The starting design is a 63-residue minibinder against a PepSY domain-containing protein from a Gammaproteobacteria bacterium.

Target sequence: MRMKVPWIYLCLSLFPLLAYGGQEEAVPLHAIPQEIINIANQVQPEAVFDRAQIETEEDGIEVYEILGKLPDGMRVEVDILKNGDIQEYELEFSETQVPGAVLKAIQKKLPGFQPSYIEASHSASGKVTRYEFEGTLGDQSIDIEVSASGRKIEVADN

Starting design: DDIEITIYDSAPMRARYDLLRPLATPEEQARLRRYYSGSSPKKLRHRRRLFDLLGRIARRVRR

The binder's short strand pairs backbone to backbone with target R151, I153 and V155, while binder I3 and I5 pack alongside. The binder's third helix lays L44 against the target's sheet, and nearby lysines and arginines meet acidic target side chains.

Nothing here is measured: structures and binding effects alike are computational predictions. Each variant alters the binder and is compared with the baseline, the best design so far.

## Position 48

If the binder carried R48I, would its binding get stronger?

Prediction: No, it would weaken, so the baseline stands.

Binder R48, in the third helix, forms salt bridges with target E145 and E154. Isoleucine still packs against E154 but cannot pair with either charge. The binder also shifts, and its K42 loses salt bridges to target E65 and E77. Despite new contacts elsewhere, this acidic spot seems to prefer a positive side chain.

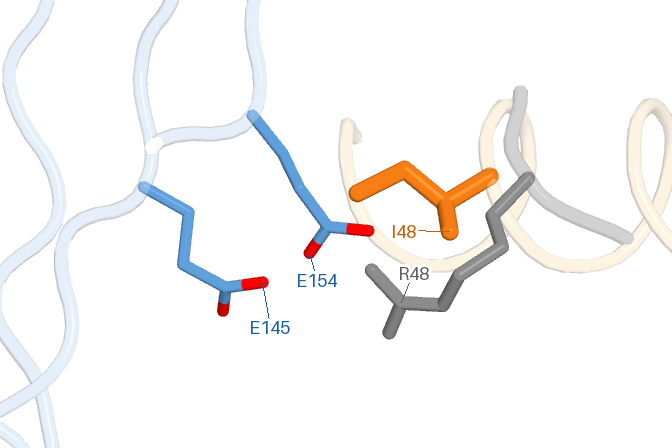
R48I beside target E145 and E154, with the old side chain gray, the new one orange and target residues blue. Here and below, any dashes link polar atoms that lie close in one sampled model; the discussion ignores those that don't recur across predictions.

## Positions 31, 41, 51 and 56

Do R31F, P41S, F51H and R56K together weaken binding?

Prediction: No, they strengthen it, and all four enter the baseline.

In the binder's second helix, R31 only grazes target E58, whereas phenylalanine lays its ring against E57 and E58. Binder position 41 stays at the fringe, and 51 and 56 make no lasting contact before or after. The new packing is a plausible cause, but no mutation is tested alone.

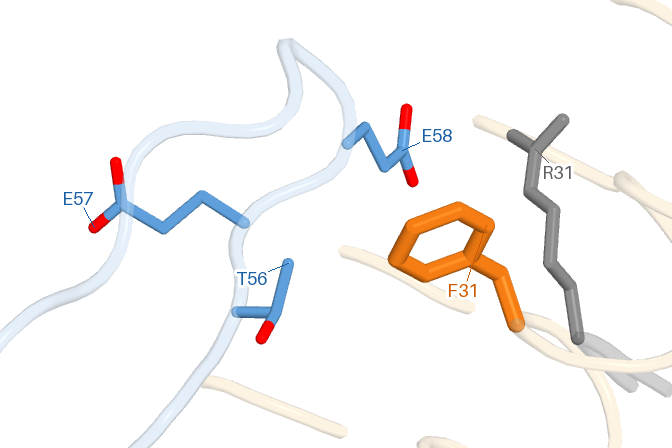
R31F near target T56, E57 and E58.

## Positions 8 and 53

How does the Y8Q, L53V variant bind compared with the baseline?

Prediction: It binds far more weakly and is set aside.

No reliable bound arrangement emerges. Binder Y8, just past the strand, packs against and hydrogen-bonds to target E154, while its backbone pairs with V155. Binder L53 merely brushes target E58. Losing the aromatic ring is the likelier cause, though L53V may contribute.

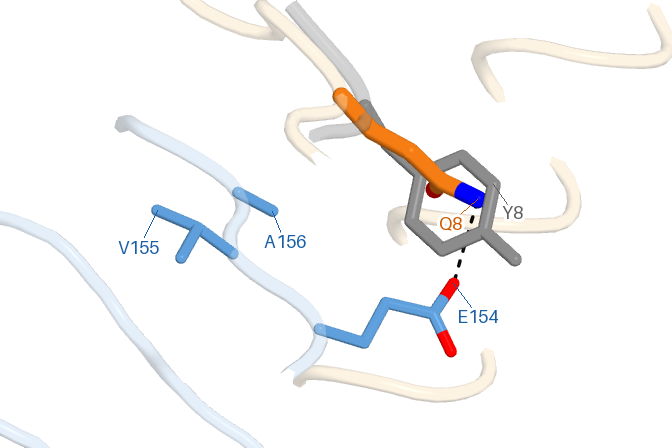
Y8Q near target E154, V155 and A156.

## Positions 31 and 42

Does the version with F31Q and K42H have improved binding?

Prediction: No, binding is on a par, and the baseline is unchanged.

Binder Q31 trades the ring's packing for a hydrogen bond to the backbone of target E58. Binder loop residue K42 forms salt bridges with target E65, E77, D79 and E90; histidine instead packs against and hydrogen-bonds to E65. The new contacts may compensate, so neither original side chain looks indispensable.

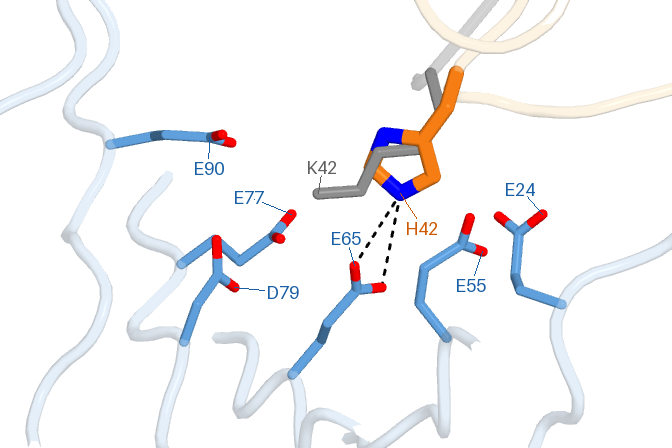
K42H among target E24, E55, E65, E77, D79 and E90.

## Positions 4, 8, 33 and 35

Do E4Q, Y8F, R33L and Y35R strengthen the binder's hold?

Prediction: No, binding gets weaker, and the variant is dropped.

Binder F8 keeps the packing and backbone pairing but lacks the hydroxyl that bonds to target E154. Binder Q4 preserves the strand pairing, and position 33 stays off the target. Binder R35 replaces packing and a hydrogen bond at target E58 with salt bridges to E55 and E58. The missing hydroxyl may matter, but it is not isolated.

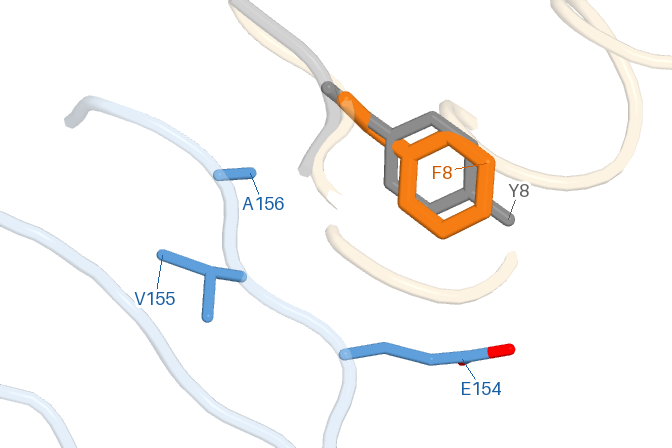
Y8F near target E154, V155 and A156.

## Positions 2, 3, 4 and 53

If the binder carried D2R, I3P, E4D and L53M, would it bind more tightly?

Prediction: No, it would weaken greatly, so the baseline stays.

Binder R2 brings a positive charge close to target K108 and K109, where repulsion is likely. Binder P3 still packs against target A105, K109 and I153, D4 keeps the backbone pairing, and M53 has no persistent contact. The charge clash is one suspect; proline's rigidity beside the strand is another.

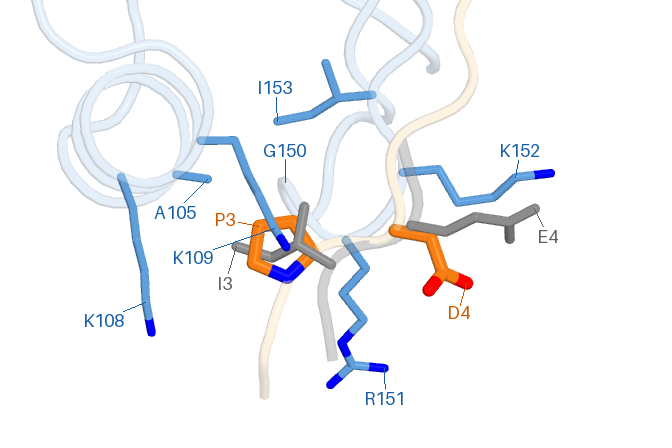
I3P and E4D near target A105, K108, K109 and G150 through I153.

## Positions 1, 43, 44 and 45

Do D1N, K43N, L44E and R45S weaken binding?

Prediction: Yes, severely, and none is kept.

The variant has no dependable placement on the target. In the baseline, binder L44 packs among target D143, I144, E145, E154, V155 and A156, so a glutamate would crowd several acids. Binder K43 hydrogen-bonds to target N158, R45 pairs with E88, and D1 hardly reaches K108. Removing positive charges while adding a negative one probably suits this face poorly.

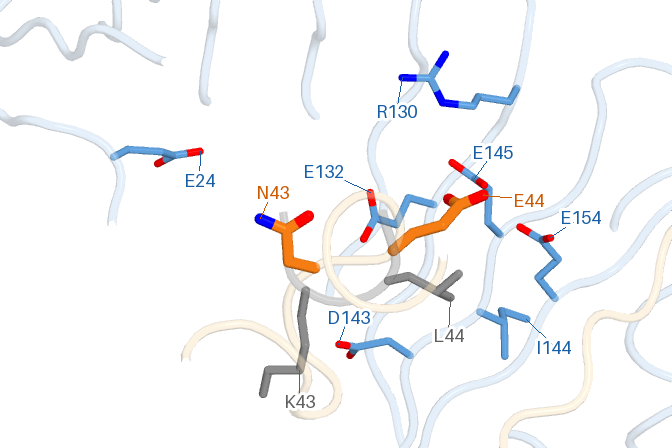
L44E and K43N laid onto the baseline pose, near target D143, I144, E145 and E154.

## Positions 3, 5, 34 and 39

How does the I3Q, I5M, R34D, S39N variant bind relative to the baseline?

Prediction: It binds much more weakly and is discarded.

Its position on the target is uncertain. In the baseline, binder I3 and I5 cover a largely nonpolar patch including target A105, L110, I153 and V155, which polar glutamine and flexible methionine may fit less well. Binder R34 contacts target Q23 and the T56 backbone, near acids that could repel aspartate. Binder S39 is peripheral. These effects cannot be separated.

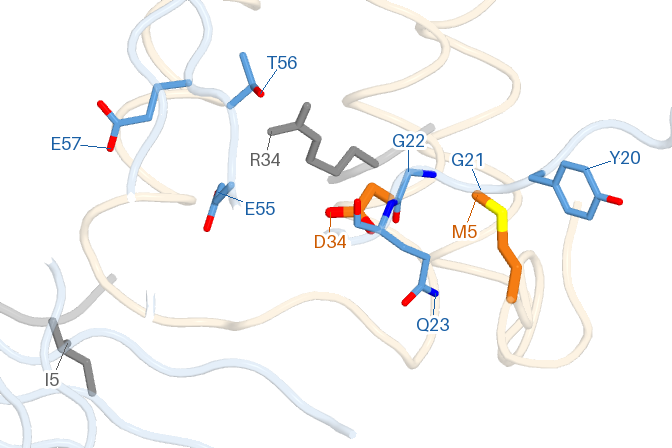
R34D and I5M laid onto the baseline pose, with target Y20 through Q23 and E55 through E57.

## Position 44

Does the L44V version have improved binding?

Prediction: Yes, binding improves, and L44V joins the baseline.

Valine still packs against target D143, I144, E145 and E154 but no longer reaches V155 or A156. Meanwhile, binder I7 gains packing with target V155, K43 with D143, and K42 forms a salt bridge with E55, although binder Y35 loses its packing against target E58. The smaller nonpolar side chain may let its neighbours settle closer.

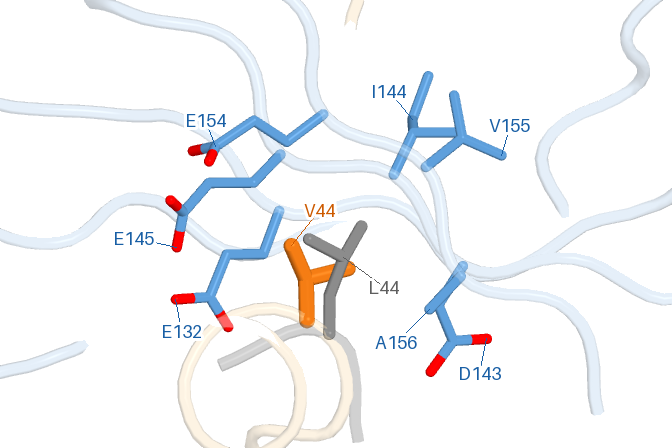
L44V near target E132, D143 through E145 and E154 through A156.

## Positions 1 and 4

Do D1Y and E4A strengthen the binder's grip?

Prediction: No, binding gets far weaker, and both are left behind.

No trustworthy complex results. In the current baseline, binder D1 forms salt bridges with target K108 and K109, which neutral tyrosine cannot replace. Binder E4 pairs with target R151 and I153 through its backbone. Alanine could do likewise, but it favors helices and might unsettle the strand.

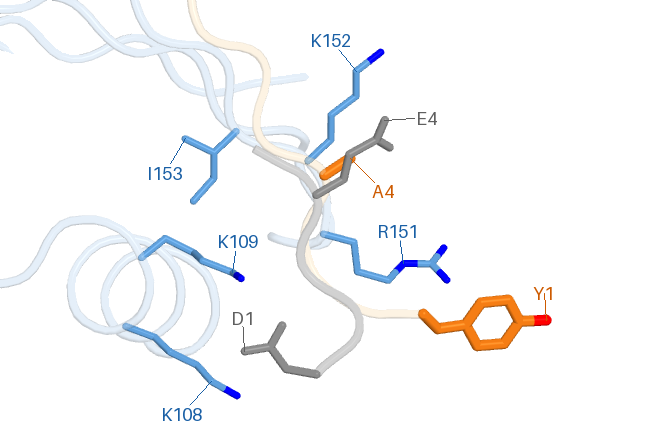
D1Y and E4A laid onto the baseline pose, near target K108, K109 and R151 through I153.

## Positions 4, 35, 39 and 45

If the binder carried E4D, Y35S, S39Q and R45K, would its binding get stronger?

Prediction: No, it would weaken, leaving the baseline in place.

Binder R45 pairs with target E88, E90 and E132. Lysine turns instead to E24, E55 and E65, while binder K42 loses its bridges to the latter two, suggesting competition between the lysines. Binder D4 keeps the strand pairing, S35 gains a hydrogen bond to target Q23, and Q39 loses a marginal contact. The cause remains uncertain.

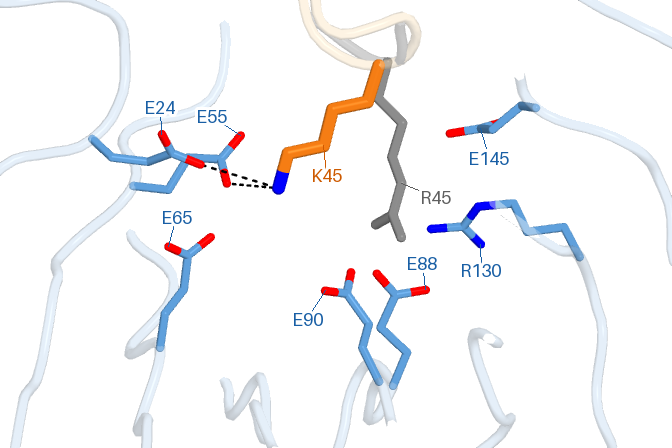
R45K among target E24, E55, E65, E88, E90, R130 and E145.

## Positions 27 and 37

Do E27Q and S37A weaken binding?

Prediction: No, binding looks unaffected, and the baseline stays.

Both lie in the binder's second helix. E27 just skims target D59, and glutamine makes no stable contact. Binder A37 lightly touches target G21 and G22, where serine has no lasting partner. Such faint contacts are consistent with little change.

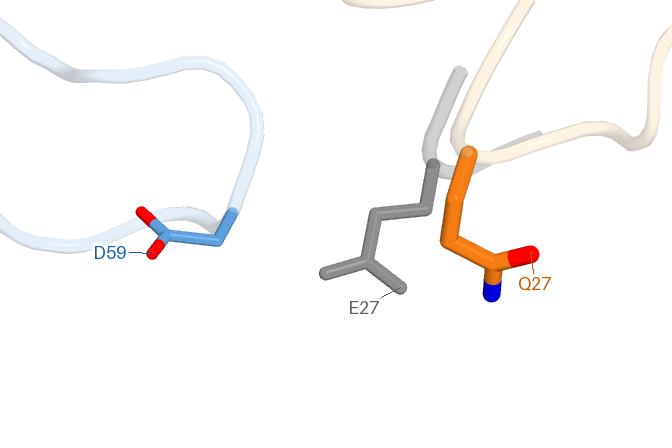
E27Q near target D59.

## Positions 7 and 27

How does the I7L, E27Q variant bind compared with the baseline?

Prediction: It binds more tightly, and both mutations carry forward.

In the binder's strand, L7 packs against target V155, as isoleucine does. Binder Q27 now hydrogen-bonds to the backbone of target D59, which a neutral amide may approach more easily than an acid. Because E27Q brings no predicted gain alongside S37A, the benefit may depend on I7L or on the combination.

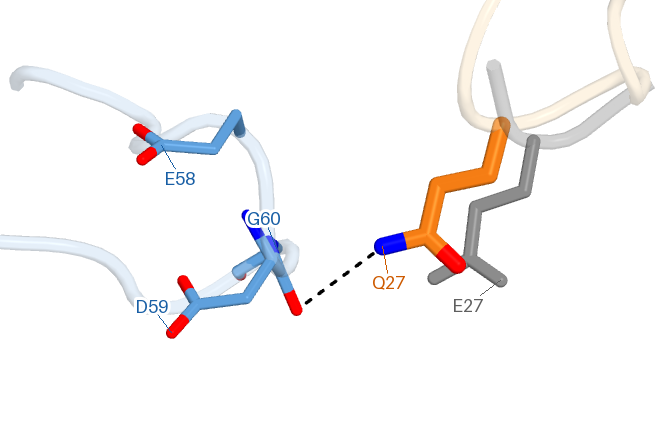
E27Q near target E58, D59 and G60.

## Position 8

Does the Y8K version have improved binding?

Prediction: No, binding declines sharply, so tyrosine stays.

Lysine might seem a natural partner for target E154, yet no convincing bound pose is found. Binder Y8 supplies a flat packing surface and a hydrogen bond to that residue. This lone mutation suggests that opposite charge cannot substitute for them.

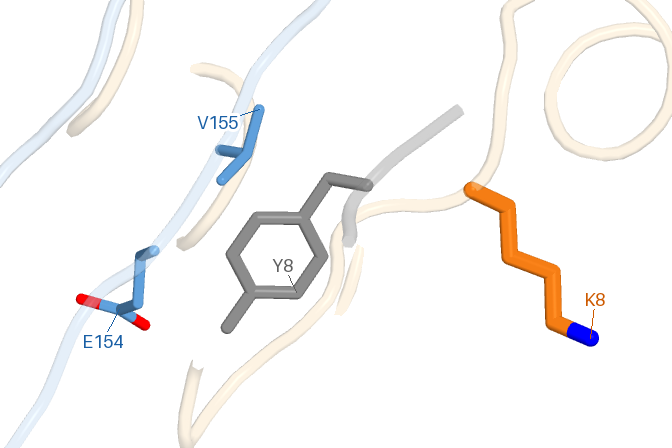
Y8K laid onto the baseline pose, near target E154 and V155.

## Positions 42 and 48

Do K42D and R48N strengthen the binder's hold?

Prediction: No, binding gets much weaker, and neither is adopted.

The binder cannot be placed with confidence. In the baseline, its K42 pairs with target E24, E55, E65 and E77, and its R48 with E145 and E154. Aspartate would put a negative charge in the first cluster, plausibly harsher than the histidine tolerated earlier, while asparagine removes the charge serving the second.

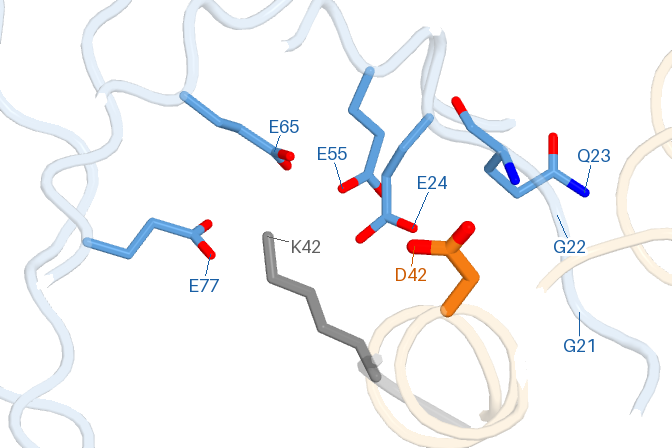
K42D laid onto the baseline pose, near target E24, E55, E65 and E77.

## Positions 3, 4, 45 and 48

If the binder carried I3V, E4A, R45A and R48Q, would it bind more tightly?

Prediction: No, it would weaken greatly, and the baseline holds.

No credible docking emerges. Binder A45 and Q48 cannot reproduce the arginines' salt bridges to target E88, E90, E132, E145 and E154, a likely cost. Binder V3 also offers less bulk to target A105, K109 and I153, and A4 may disturb the strand.

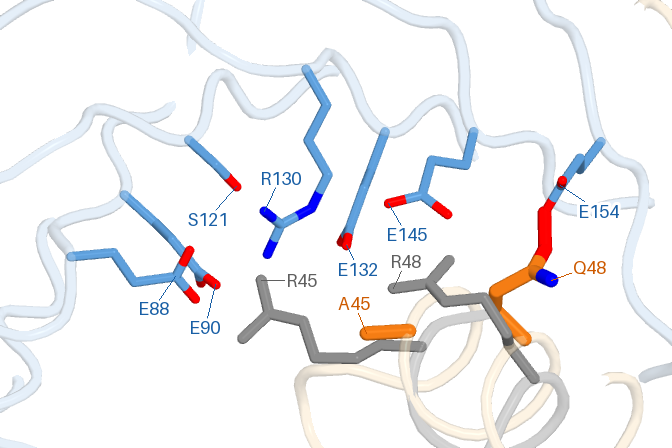
R45A and R48Q laid onto the baseline pose, near target E88, E90, E132, E145 and E154.

## Positions 10, 40, 43 and 49

Do S10K, S40L, K43R and R49L weaken binding?

Prediction: Yes, by a wide margin, so the baseline is retained.

The binder adopts a different pose. Its K10 and R43 pair with target E134 and D143, and its L40 packs around target Y117 and F133. Gone are the hydrogen bonds from binder S10 to target D157 and binder K43 to target N158, along with binder R49's salt bridges to target E55 and E57. The new contacts apparently cannot replace the original arrangement.

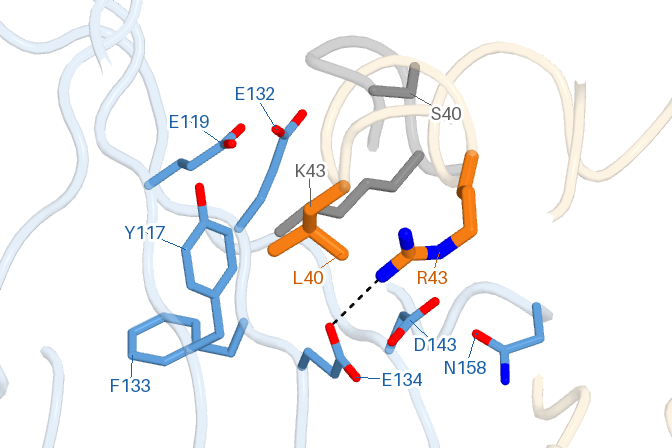
S40L and K43R with the old binder laid onto the new pose, near target Y117, E132, F133, E134 and D143.

## What this target wants

The best design carries I7L, E27Q, R31F, P41S, L44V, F51H and R56K. It is predicted to bind far better than the start, with a confidently modelled interface.

Final design: DDIEITLYDSAPMRARYDLLRPLATPQEQAFLRRYYSGSSSKKVRHRRRLHDLLGKIARRVRR

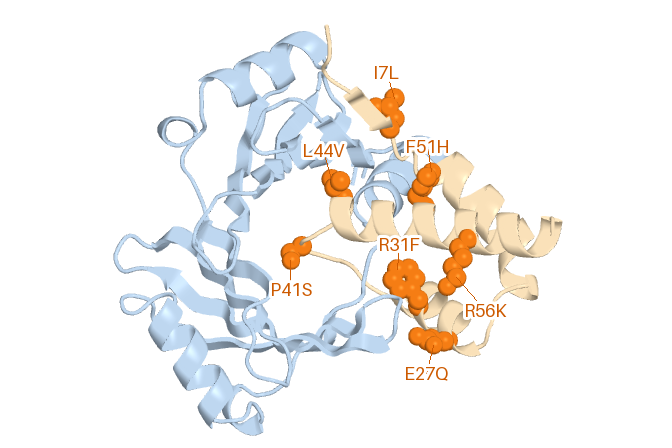
The final complex, with the target pale blue, the binder pale orange and side chains that differ from the start as orange spheres.

The predictions favor a binder strand paired with target R151, I153 and V155, with nonpolar side chains at binder positions 3, 5 and 7. They favor tyrosine at binder 8 against target E154, and valine over leucine at binder 44. Acidic residues at the binder's amino end appear to suit target K108 and K109, while serine at binder 10 bonds to target D157.

Across the target's acidic face, the predictions favor positive side chains, most directly at binder 48 and, on evidence from combined mutations, at 45 and 49. Binder 42 takes lysine, though histidine is tolerated alongside F31Q. The changes at binder 27 and 31 add peripheral contacts of uncertain individual value.

The modelled losses argue against replacing binder Y8, removing the third helix's positive charges, putting acids at binder 42 or 44, or bringing a positive charge near the target's lysine pair.